# Fitting a minibinder to a Legionella hydrogenase expression/formation protein

The target is a hydrogenase expression/formation protein from Legionella, possibly just one domain of it.

Target sequence: MIELLILGIGSPFGDDRLGWEVVQGLQQKKTLQVYSAEQLQFMSCDRPGLNLLDLMQQAKTVFLIDAVRTGAKVGSLLYLENEEIKTINSIQTTHEFGLANTIEMGKTLHLLPKNLVLYGIEVNELKFQFEVTEPIRAAIHALIIRIERDISIYLRPS

The starting design is a helical minibinder of 87 residues: QDDDDGFFDEEEVEEMRRRIEEKFERRIAYLEKSGNHAEAASYQRILERFEAIRELIDPSVFRKLAYLISQELLRADAEIEAFLRAQ

A model of the two together, with the target as the first chain:
């Protein structure tokens, strides 16, 4: 069983790429390359759903990264963990089926990891374009720094 | 509370369950035929968990779960139909 899995949710279109971009950036960090595959893995997923639930079964703790729409300023960071994830039904993700429905399925099927953390970046309405916008690029960079630190803290030897 | 039990009719619930199982089996068969063995195994594990939760199922919880699973699997049906037509 993997100790910590970093899961980026996204698609190839515009700001919806952000989960994949954060994962890609984290994979390039030399400070994180010292961990074994049993300690730390990175995965990308094109949408929430049944495949996401199965991927999460591989790990004790999962950090999810996704675009969110809560009415906050574009580029704002969202952080929810464990019990706070219960509020996820009040948060719209950019995926039509939604992360909230996926979490509900996981609760019912007993497929949720022991610890689950959501890292979100606030986005506008998605447009059909390939490039992420500049406010989102800045947020991706900030989130990579935050998650790198959180990984190091979580995996610190006792 | 005697006449609204039709929404939780055991025959209806069993039909929903059977349809879900058929959709899982179609998806798994498609993935196996496409060489996507890891993903096929993923769906097989989920199907086994879905079948195993019978003792824990409240009908309203099961109906919601079946709806969510059906929506997830619906996205794959168009791909499967196109593939089968090309056969």
């Amino acid at each position: 069983m993997i100790e910590l899995l970093i899961l980026g949710i996204g698609s190839p279109f515009g700001d919806d790429r952000l989960g994949w971009e954060v994962v890609q950036g984290l994979q390039q960090k030399k400070t994180l390359q010292v961990y074994s595959a049993e300690q730390l893995q990175f995965m990308s997923c094109d949408r929430p759903g049944l495949n996401l639930l199965d991927l999460m079964q591989q790990a004790k703790t999962v950090f999810l990264i996704d675009a969110v729409r809560t009415g906050a300023k574009v580029g704002s960071l969202l952080y929810l963990e464990n019990e706070e994830i219960k509020t996820i039904n009040s948060i719209q993700t950019t995926h039509e089926f939604g992360l909230a429905n996926t979490i509900e399925m996981g609760k019912t099927l007993h497929l949720l990891p022991k610890n689950l953390v959501l890292y979100g970046i606030e986005v506008n309405e998605l447009k059909f374009q390939f490039e992420v916008t500049e406010p989102i690029r800045a947020a991706i960079h900030a989130l990579i720094i935050r998650i790198e630190r959180d990984i190091s803290i979580y995996l610190r030897p006792s | 509370q005697d006449d609204d039990d039709g929404f939780f009719d055991e025959e209806e619930v069993e039909e929903m369950r059977r349809r879900i199982e058929e959709k899982f089996e179609r998806r798994i068969a498609y993935l196996e035929k496409s060489g996507n063995h890891a993903e096929a195994a993923s769906y097989q594990r989920i199907l086994e968990r879905f079948e195993a939760i019978r003792e824990l199922i409240d009908p309203s919880v099961f109906r919601k779960l079946a709806y969510l699973i059906s929506q997830e699997l619906l996205r794959a049906d168009a791909e499967i139909e196109a593939f089968l037509r090309a056969q």

The target site combines a hydrophobic patch (L50, F97, M105, L109 and L111) with the charged residues R47, D54, E96 and E104. The binder meets it mainly through helices 2 and 3. All structures and binding outcomes here are computed predictions, not measurements.

Each mutant is built on and compared with the reference, the best design up to that point.

## Helix 3 and the target's charges

Binder K64 packs against target E104 and forms a salt bridge with it. Is K64R predicted to be beneficial, detrimental or neutral?

Result: Beneficial, and K64R joins the reference. R64 keeps both interactions, while binder L68 loses touch with target F97. The contacts do not explain the gain, though arginine's broad guanidinium group may pair better with the carboxylate.

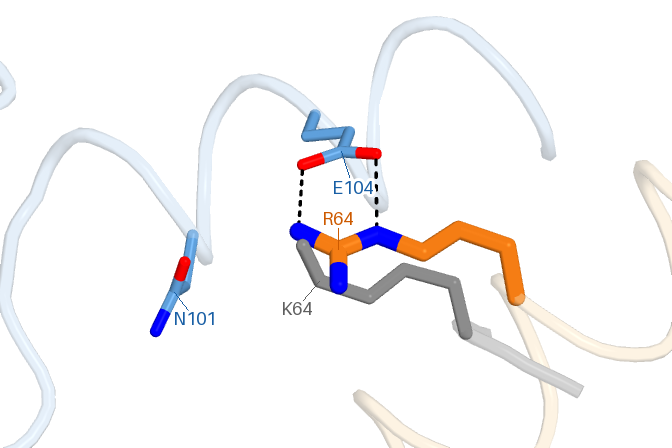
K64R near target N101 and E104, with the old side chain gray, the new one orange and target residues blue. These views use one predicted model apiece and draw its polar contacts as dashes; the text counts only contacts that most of the models share.

Binder L68 rests on target N101, E104 and M105, while binder E72 pairs with target R47 and lies against G49, L50 and F97. Is L68T/E72Y a stronger or weaker binder in the model?

Result: Much weaker. T68 touches only target F97 and M105, and Y72 keeps the packing but loses the salt bridge. Either the smaller side chain or the missing charge could be responsible.

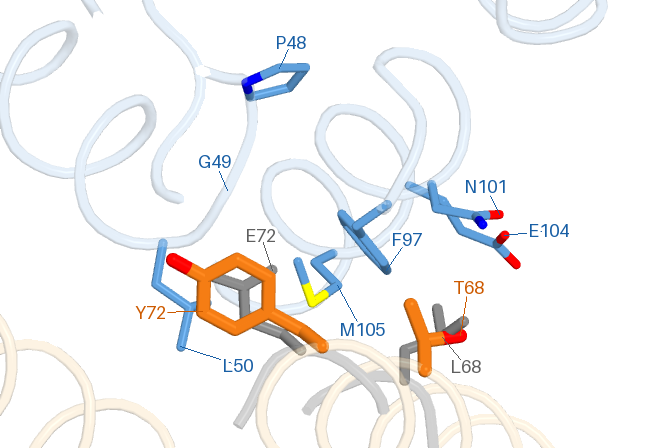
L68T/E72Y with target G49, L50, F97, N101, E104 and M105.

Binder E79 also forms a salt bridge with target R47. Does E79Y leave predicted binding intact?

Result: Yes, essentially untouched, so the reference stays. Y79 finds no lasting target contact, which suggests the bridge contributes little.

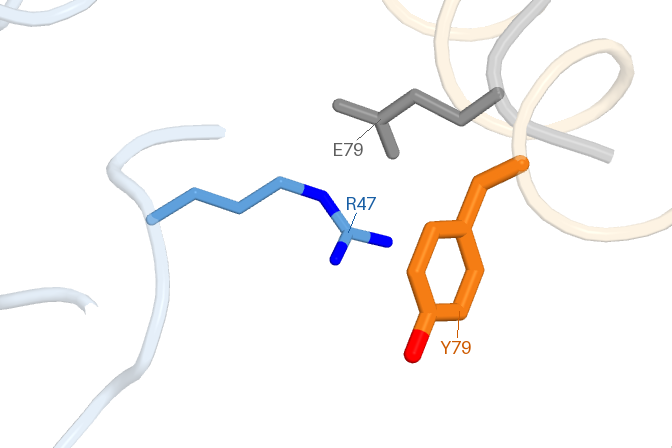
E79Y beside target R47.

E79D shortens the same partner of target R47 but keeps its charge. Is it a predicted upgrade?

Result: No, it is a sideways move and is not kept. D79 makes no stable contact either, further evidence that this bridge is dispensable.

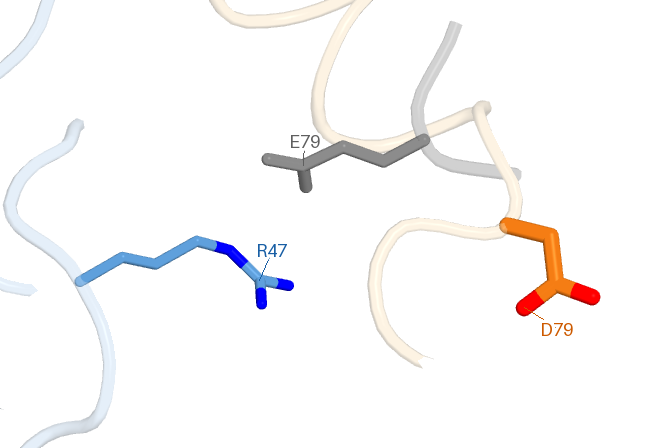
E79D beside target R47.

## Helix 2 and the target's leucines

Binder I46 sits against target L50, and binder R64 pairs with target E104. Is I46V/R64N expected to strengthen the binder's hold?

Result: No, binding gets much weaker. V46 touches target L111 instead of L50, and N64 offers E104 a hydrogen bond in place of the salt bridge. Binder E72 gains a hydrogen bond to the target L50 backbone, but this apparently cannot offset the lost bulk, the lost charge or both.

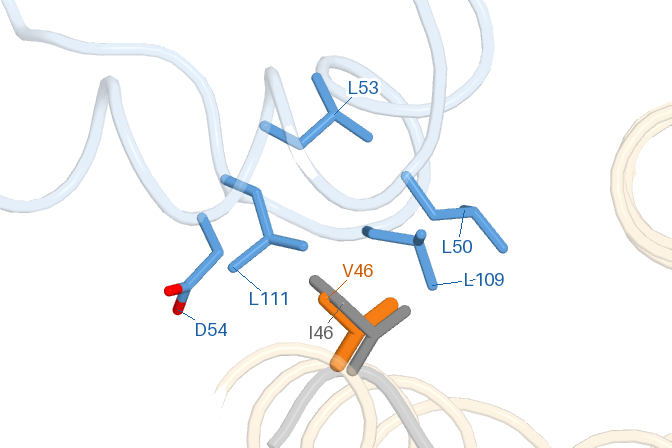
I46V among target L50, L53, D54, L109 and L111.

Binder I46 contacts target L50, while binder R49 lies on target L109 and L111 and hydrogen-bonds to the backbone of L109 and H110. Which predicted label fits I46Y/R49F: beneficial, detrimental or neutral?

Result: Strongly detrimental, with no reliable bound arrangement to inspect. Tyrosine may crowd the leucines, and phenylalanine cannot supply arginine's side-chain hydrogen bonds.

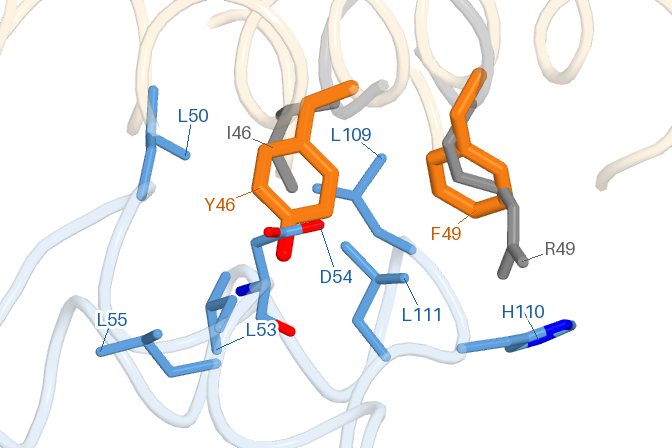
I46Y/R49F laid onto the earlier design's pose, near target L50, L109, H110 and L111.

I46T alters only the binder isoleucine that rests on target L50. Does the model make this mutant stronger or weaker?

Result: Far weaker, although T46 still reaches target L50. Threonine is smaller and brings a hydroxyl into a greasy spot. Position 46 seems to need isoleucine's size and hydrophobicity, which also fits the valine and tyrosine mutants.

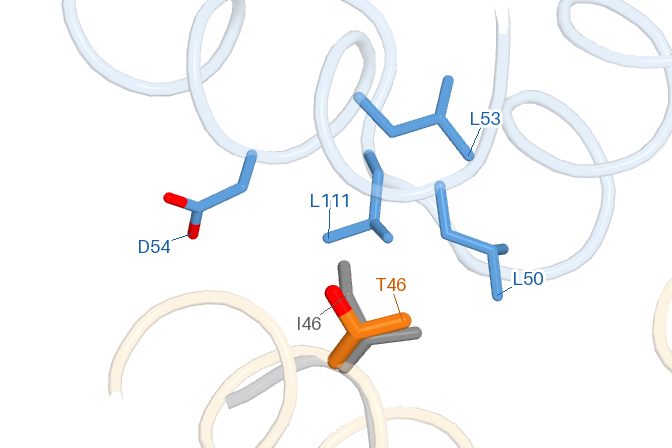
I46T among target L50, L53, D54 and L111.

Binder I53 only grazes target T108, L109 and H110. Does predicted binding survive I53K intact?

Result: No, it is impaired. K53 lies against target L109 and H110, so closer contact is not enough. A polar group may be unwelcome here, or isoleucine may help support the binder's own fold.

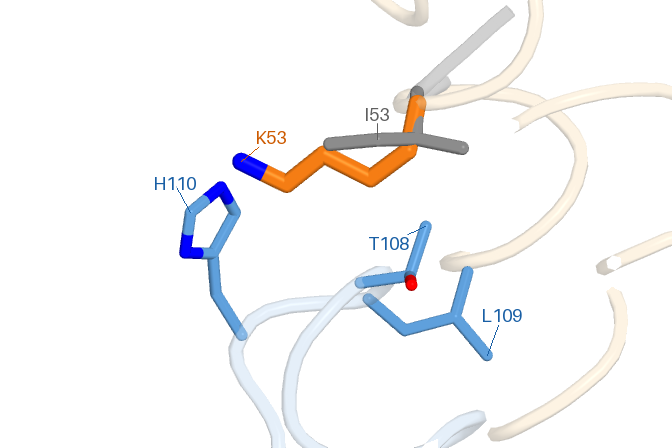
I53K near target T108, L109 and H110.

## The face formed by helices 2 and 3

Binder R75 leans on target R47, putting like charges close together. Is R75M a predicted upgrade?

Result: No, it is about level, and the reference stays. M75 settles on target F97, and binder E72 gains a hydrogen bond to the target L50 backbone. Removing the repulsion looks favorable, yet these changes bring no clear gain.

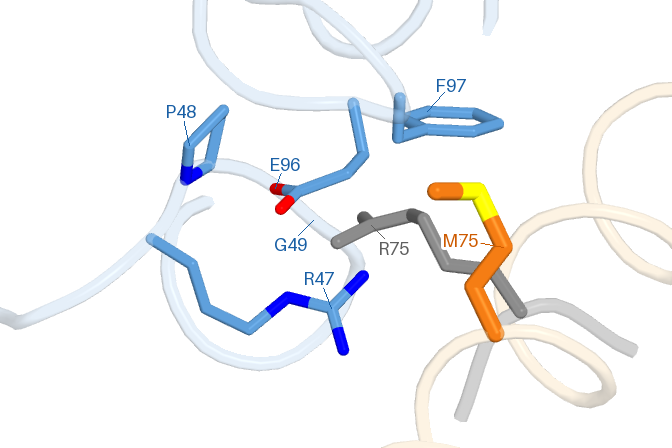
R75M near target R47, E96 and F97.

Binder F50 brushes target L109, and binder E79 pairs with target R47. Does F50G/E79Q strengthen the modelled hold?

Result: No, it weakens it greatly, and the model cannot place the binder with confidence. Since position 79 tolerates other mutations, F50G is the likelier cause. Glycine removes a large hydrophobic group and tends to destabilize helices.

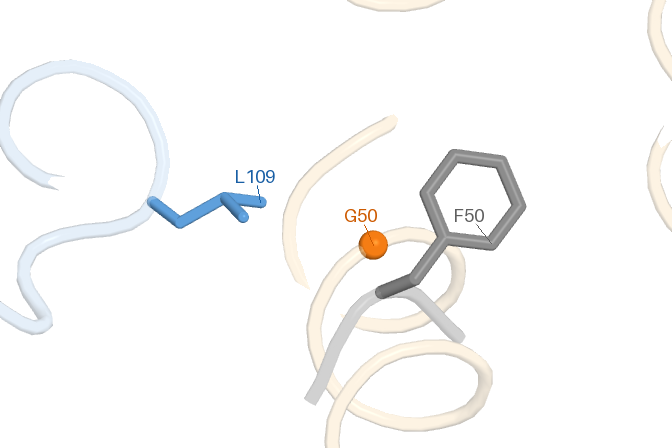
F50G beside target L109.

Binder R45 forms a salt bridge with target D54, and binder L68 covers target N101, E104 and M105. Is R45G/L68F expected to be beneficial, detrimental or neutral?

Result: Severely detrimental, with no dependable docked structure. Glycine gives up the bridge and may loosen helix 2, while phenylalanine may fit poorly in leucine's space. Their effects cannot be separated.

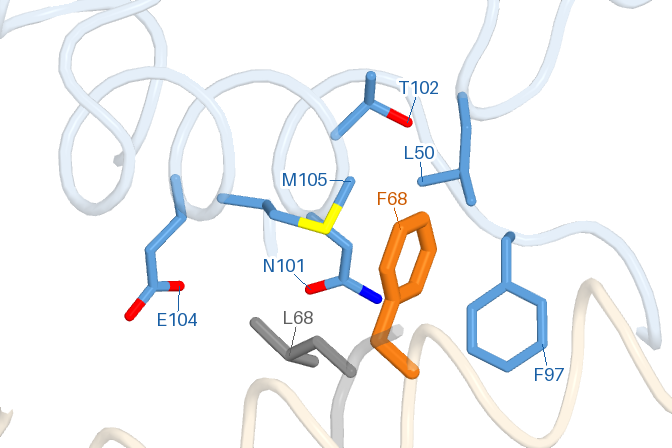
L68F near target F97, N101, E104 and M105.

Binder V61 lightly touches target T108, and binder L65 nestles against target M105, T108 and L109. Is V61Q/L65Q predicted to bind more strongly or more weakly?

Result: Much more weakly, and its position on the target is uncertain. Polar amides probably suit this largely hydrophobic surface poorly, especially at the more engaged position 65.

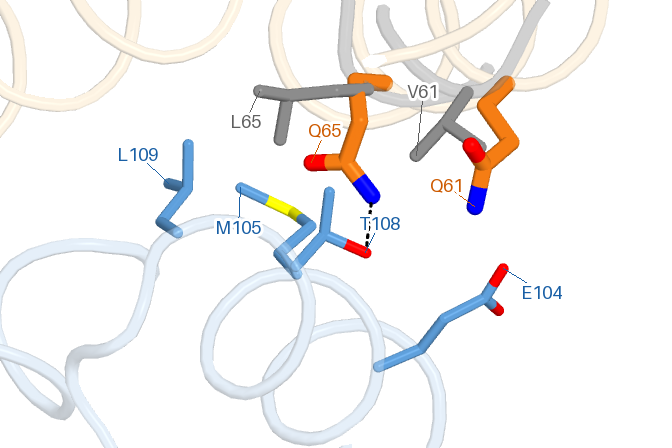
V61Q/L65Q with target E104, M105, T108 and L109.

Binder S42 hydrogen-bonds to target N51 and D54, while binder F50 skims target L109. Does S42N/F50M leave modelled binding intact?

Result: No, it badly impairs binding, and no trustworthy complex emerges. Asparagine may be too long for serine's hydrogen bonds, or methionine may fail to replace the ring's support within the binder.

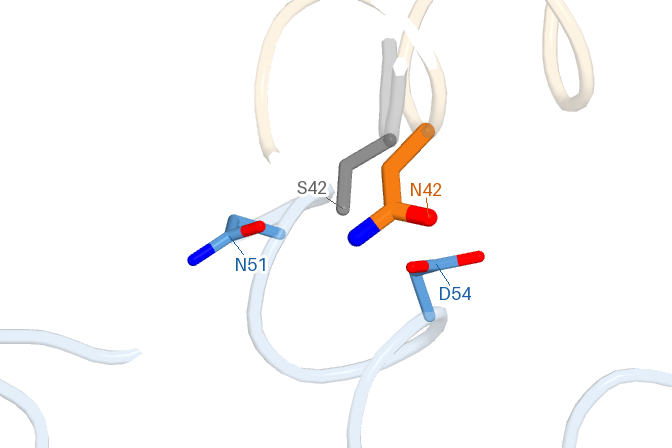
S42N laid onto the earlier design's pose, beside target N51 and D54.

## Positions 75 and 76 and the wider interface

Binder R75 sits against the like charge of target R47, and binder A76 has no consistent target contact. Is R75L/A76R a predicted upgrade?

Result: Yes, and both mutations enter the reference. L75 rests on target E96 and F97, while R76 just grazes target R47. Binder L68 regains target F97 and binder E72 hydrogen-bonds to the target L50 backbone, though binder E79 now lies near the like charge of target E96.

Better packing around target F97 is a plausible reason. However, R75M also reaches that ring without a gain, and neither new mutation is tested alone, so the credit belongs to the pair.

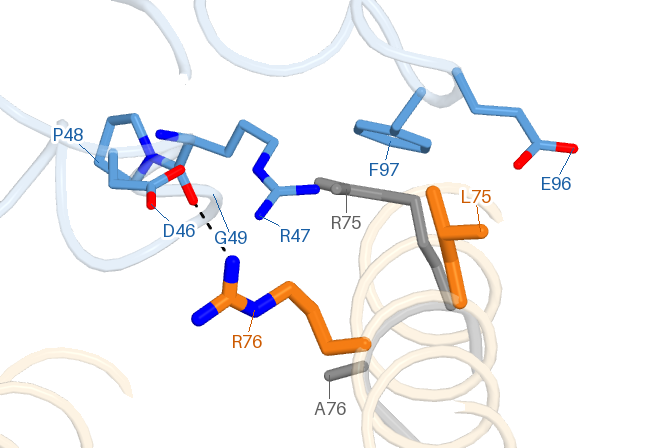
R75L/A76R near target R47, E96 and F97.

Binder R45 pairs with target D54, and binder L73 presses on target L50. Does R45Y/L73I strengthen predicted binding?

Result: No, binding gets weaker. Y45 trades the salt bridge for contact with target L111, and I73 scarcely reaches target L50; either could account for the decline. Target R47 gains a bridge to binder E79 but also has the like charge of binder R76 close by.

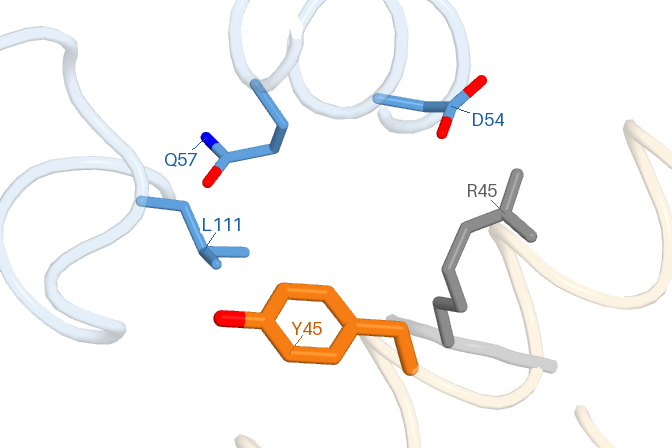
R45Y with target D54, Q57 and L111.

Binder I53 now rests on target H110, and binder R76 grazes target R47. Does the model rate I53N/R76H beneficial, detrimental or neutral?

Result: Highly detrimental. N53 keeps target H110 and adds a hydrogen bond to the L109 backbone, H76 has no lasting contact, and binder E79 no longer sits near target E96. These contacts hardly explain the drop. As with I53K, losing hydrophobicity at 53 may matter, though R76H could contribute.

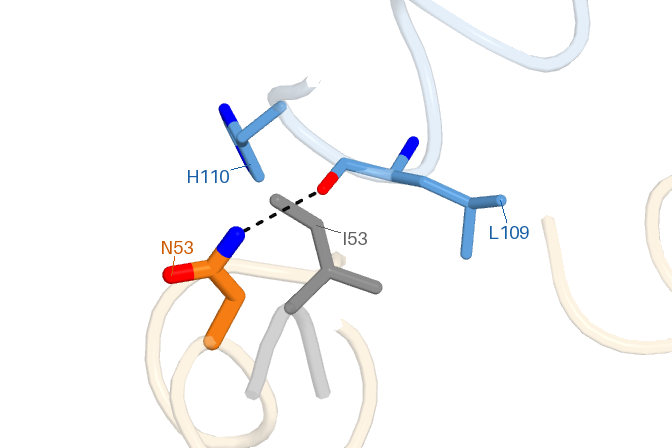
I53N near target L109 and H110, with the old binder laid onto the new pose.

Binder L68 spans target F97, N101, E104 and M105, while binder R76 is in slight contact with target R47. Is L68V/R76K stronger or weaker in the prediction?

Result: Far weaker, with no convincing placement on the target. Lysine preserves the charge at 76, so suspicion falls on valine, which is shorter than leucine and less suited to a helix.

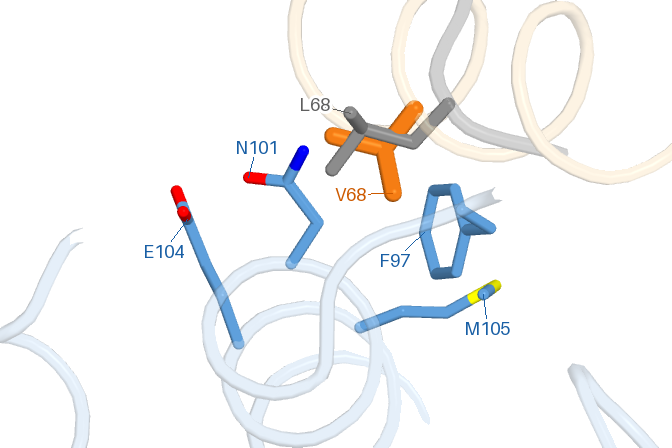
L68V among target F97, N101, E104 and M105.

Binder Y43 lies against target L50, and binder R76 skims target R47. Is Y43L/R76L expected to leave binding intact?

Result: No, it impairs binding. Both leucines keep those contacts, but binder L68 loses target F97, binder L75 loses target E96, and binder E72 loses its hydrogen bond to the target L50 backbone. Either mutation may subtly shift how helix 3 sits.

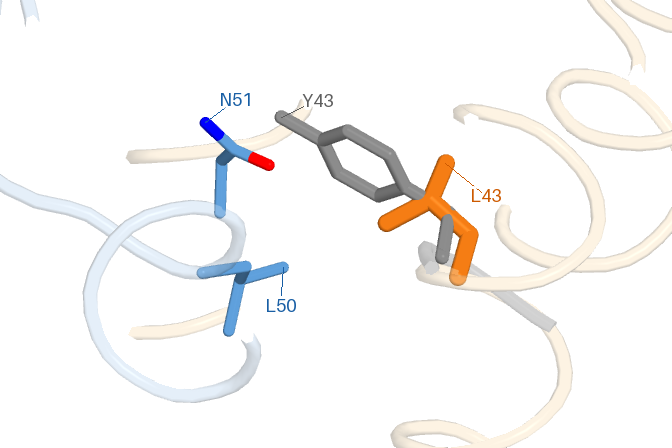
Y43L beside target L50 and N51.

## The whole interface

The best design is K64R/R75L/A76R. It is predicted to bind far better than the starting design, and its interface is modelled with confidence.

Final sequence: QDDDDGFFDEEEVEEMRRRIEEKFERRIAYLEKSGNHAEAASYQRILERFEAIRELIDPSVFRRLAYLISQELLLRDAEIEAFLRAQ

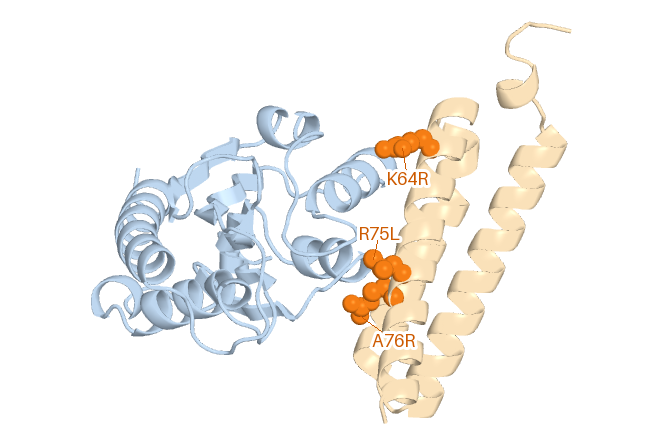
The final complex, with the target pale blue, the binder pale orange and the side chains that differ from the start as orange spheres.

The predictions favor a closely fitted hydrophobic center. Binder F24, Y43, I46 and L73 gather around target L50, while binder L65 and L68 cover target M105 and its neighbors. The evidence is most direct for isoleucine at 46. Leucine also appears preferred at 68, although every replacement there comes with a second mutation. Binder F50 and I53 look worth keeping despite their modest target contact.

Around this center, the models favor arginine at binder position 64 for target E104, and the L75/R76 pair near target F97 and R47. The best design also keeps binder S42 and R45 facing target D54, binder R49 bonded to the target L109 and H110 backbone, and binder E72 bonded to the target L50 backbone. Binder position 79 tolerates both tyrosine and aspartate.

The predictions argue against smaller or polar side chains in the hydrophobic center, and mutants that introduce glycine into helix 2 or aromatic rings at 46 or 68 also fare badly. An added contact or a removed repulsion does not by itself guarantee better predicted binding.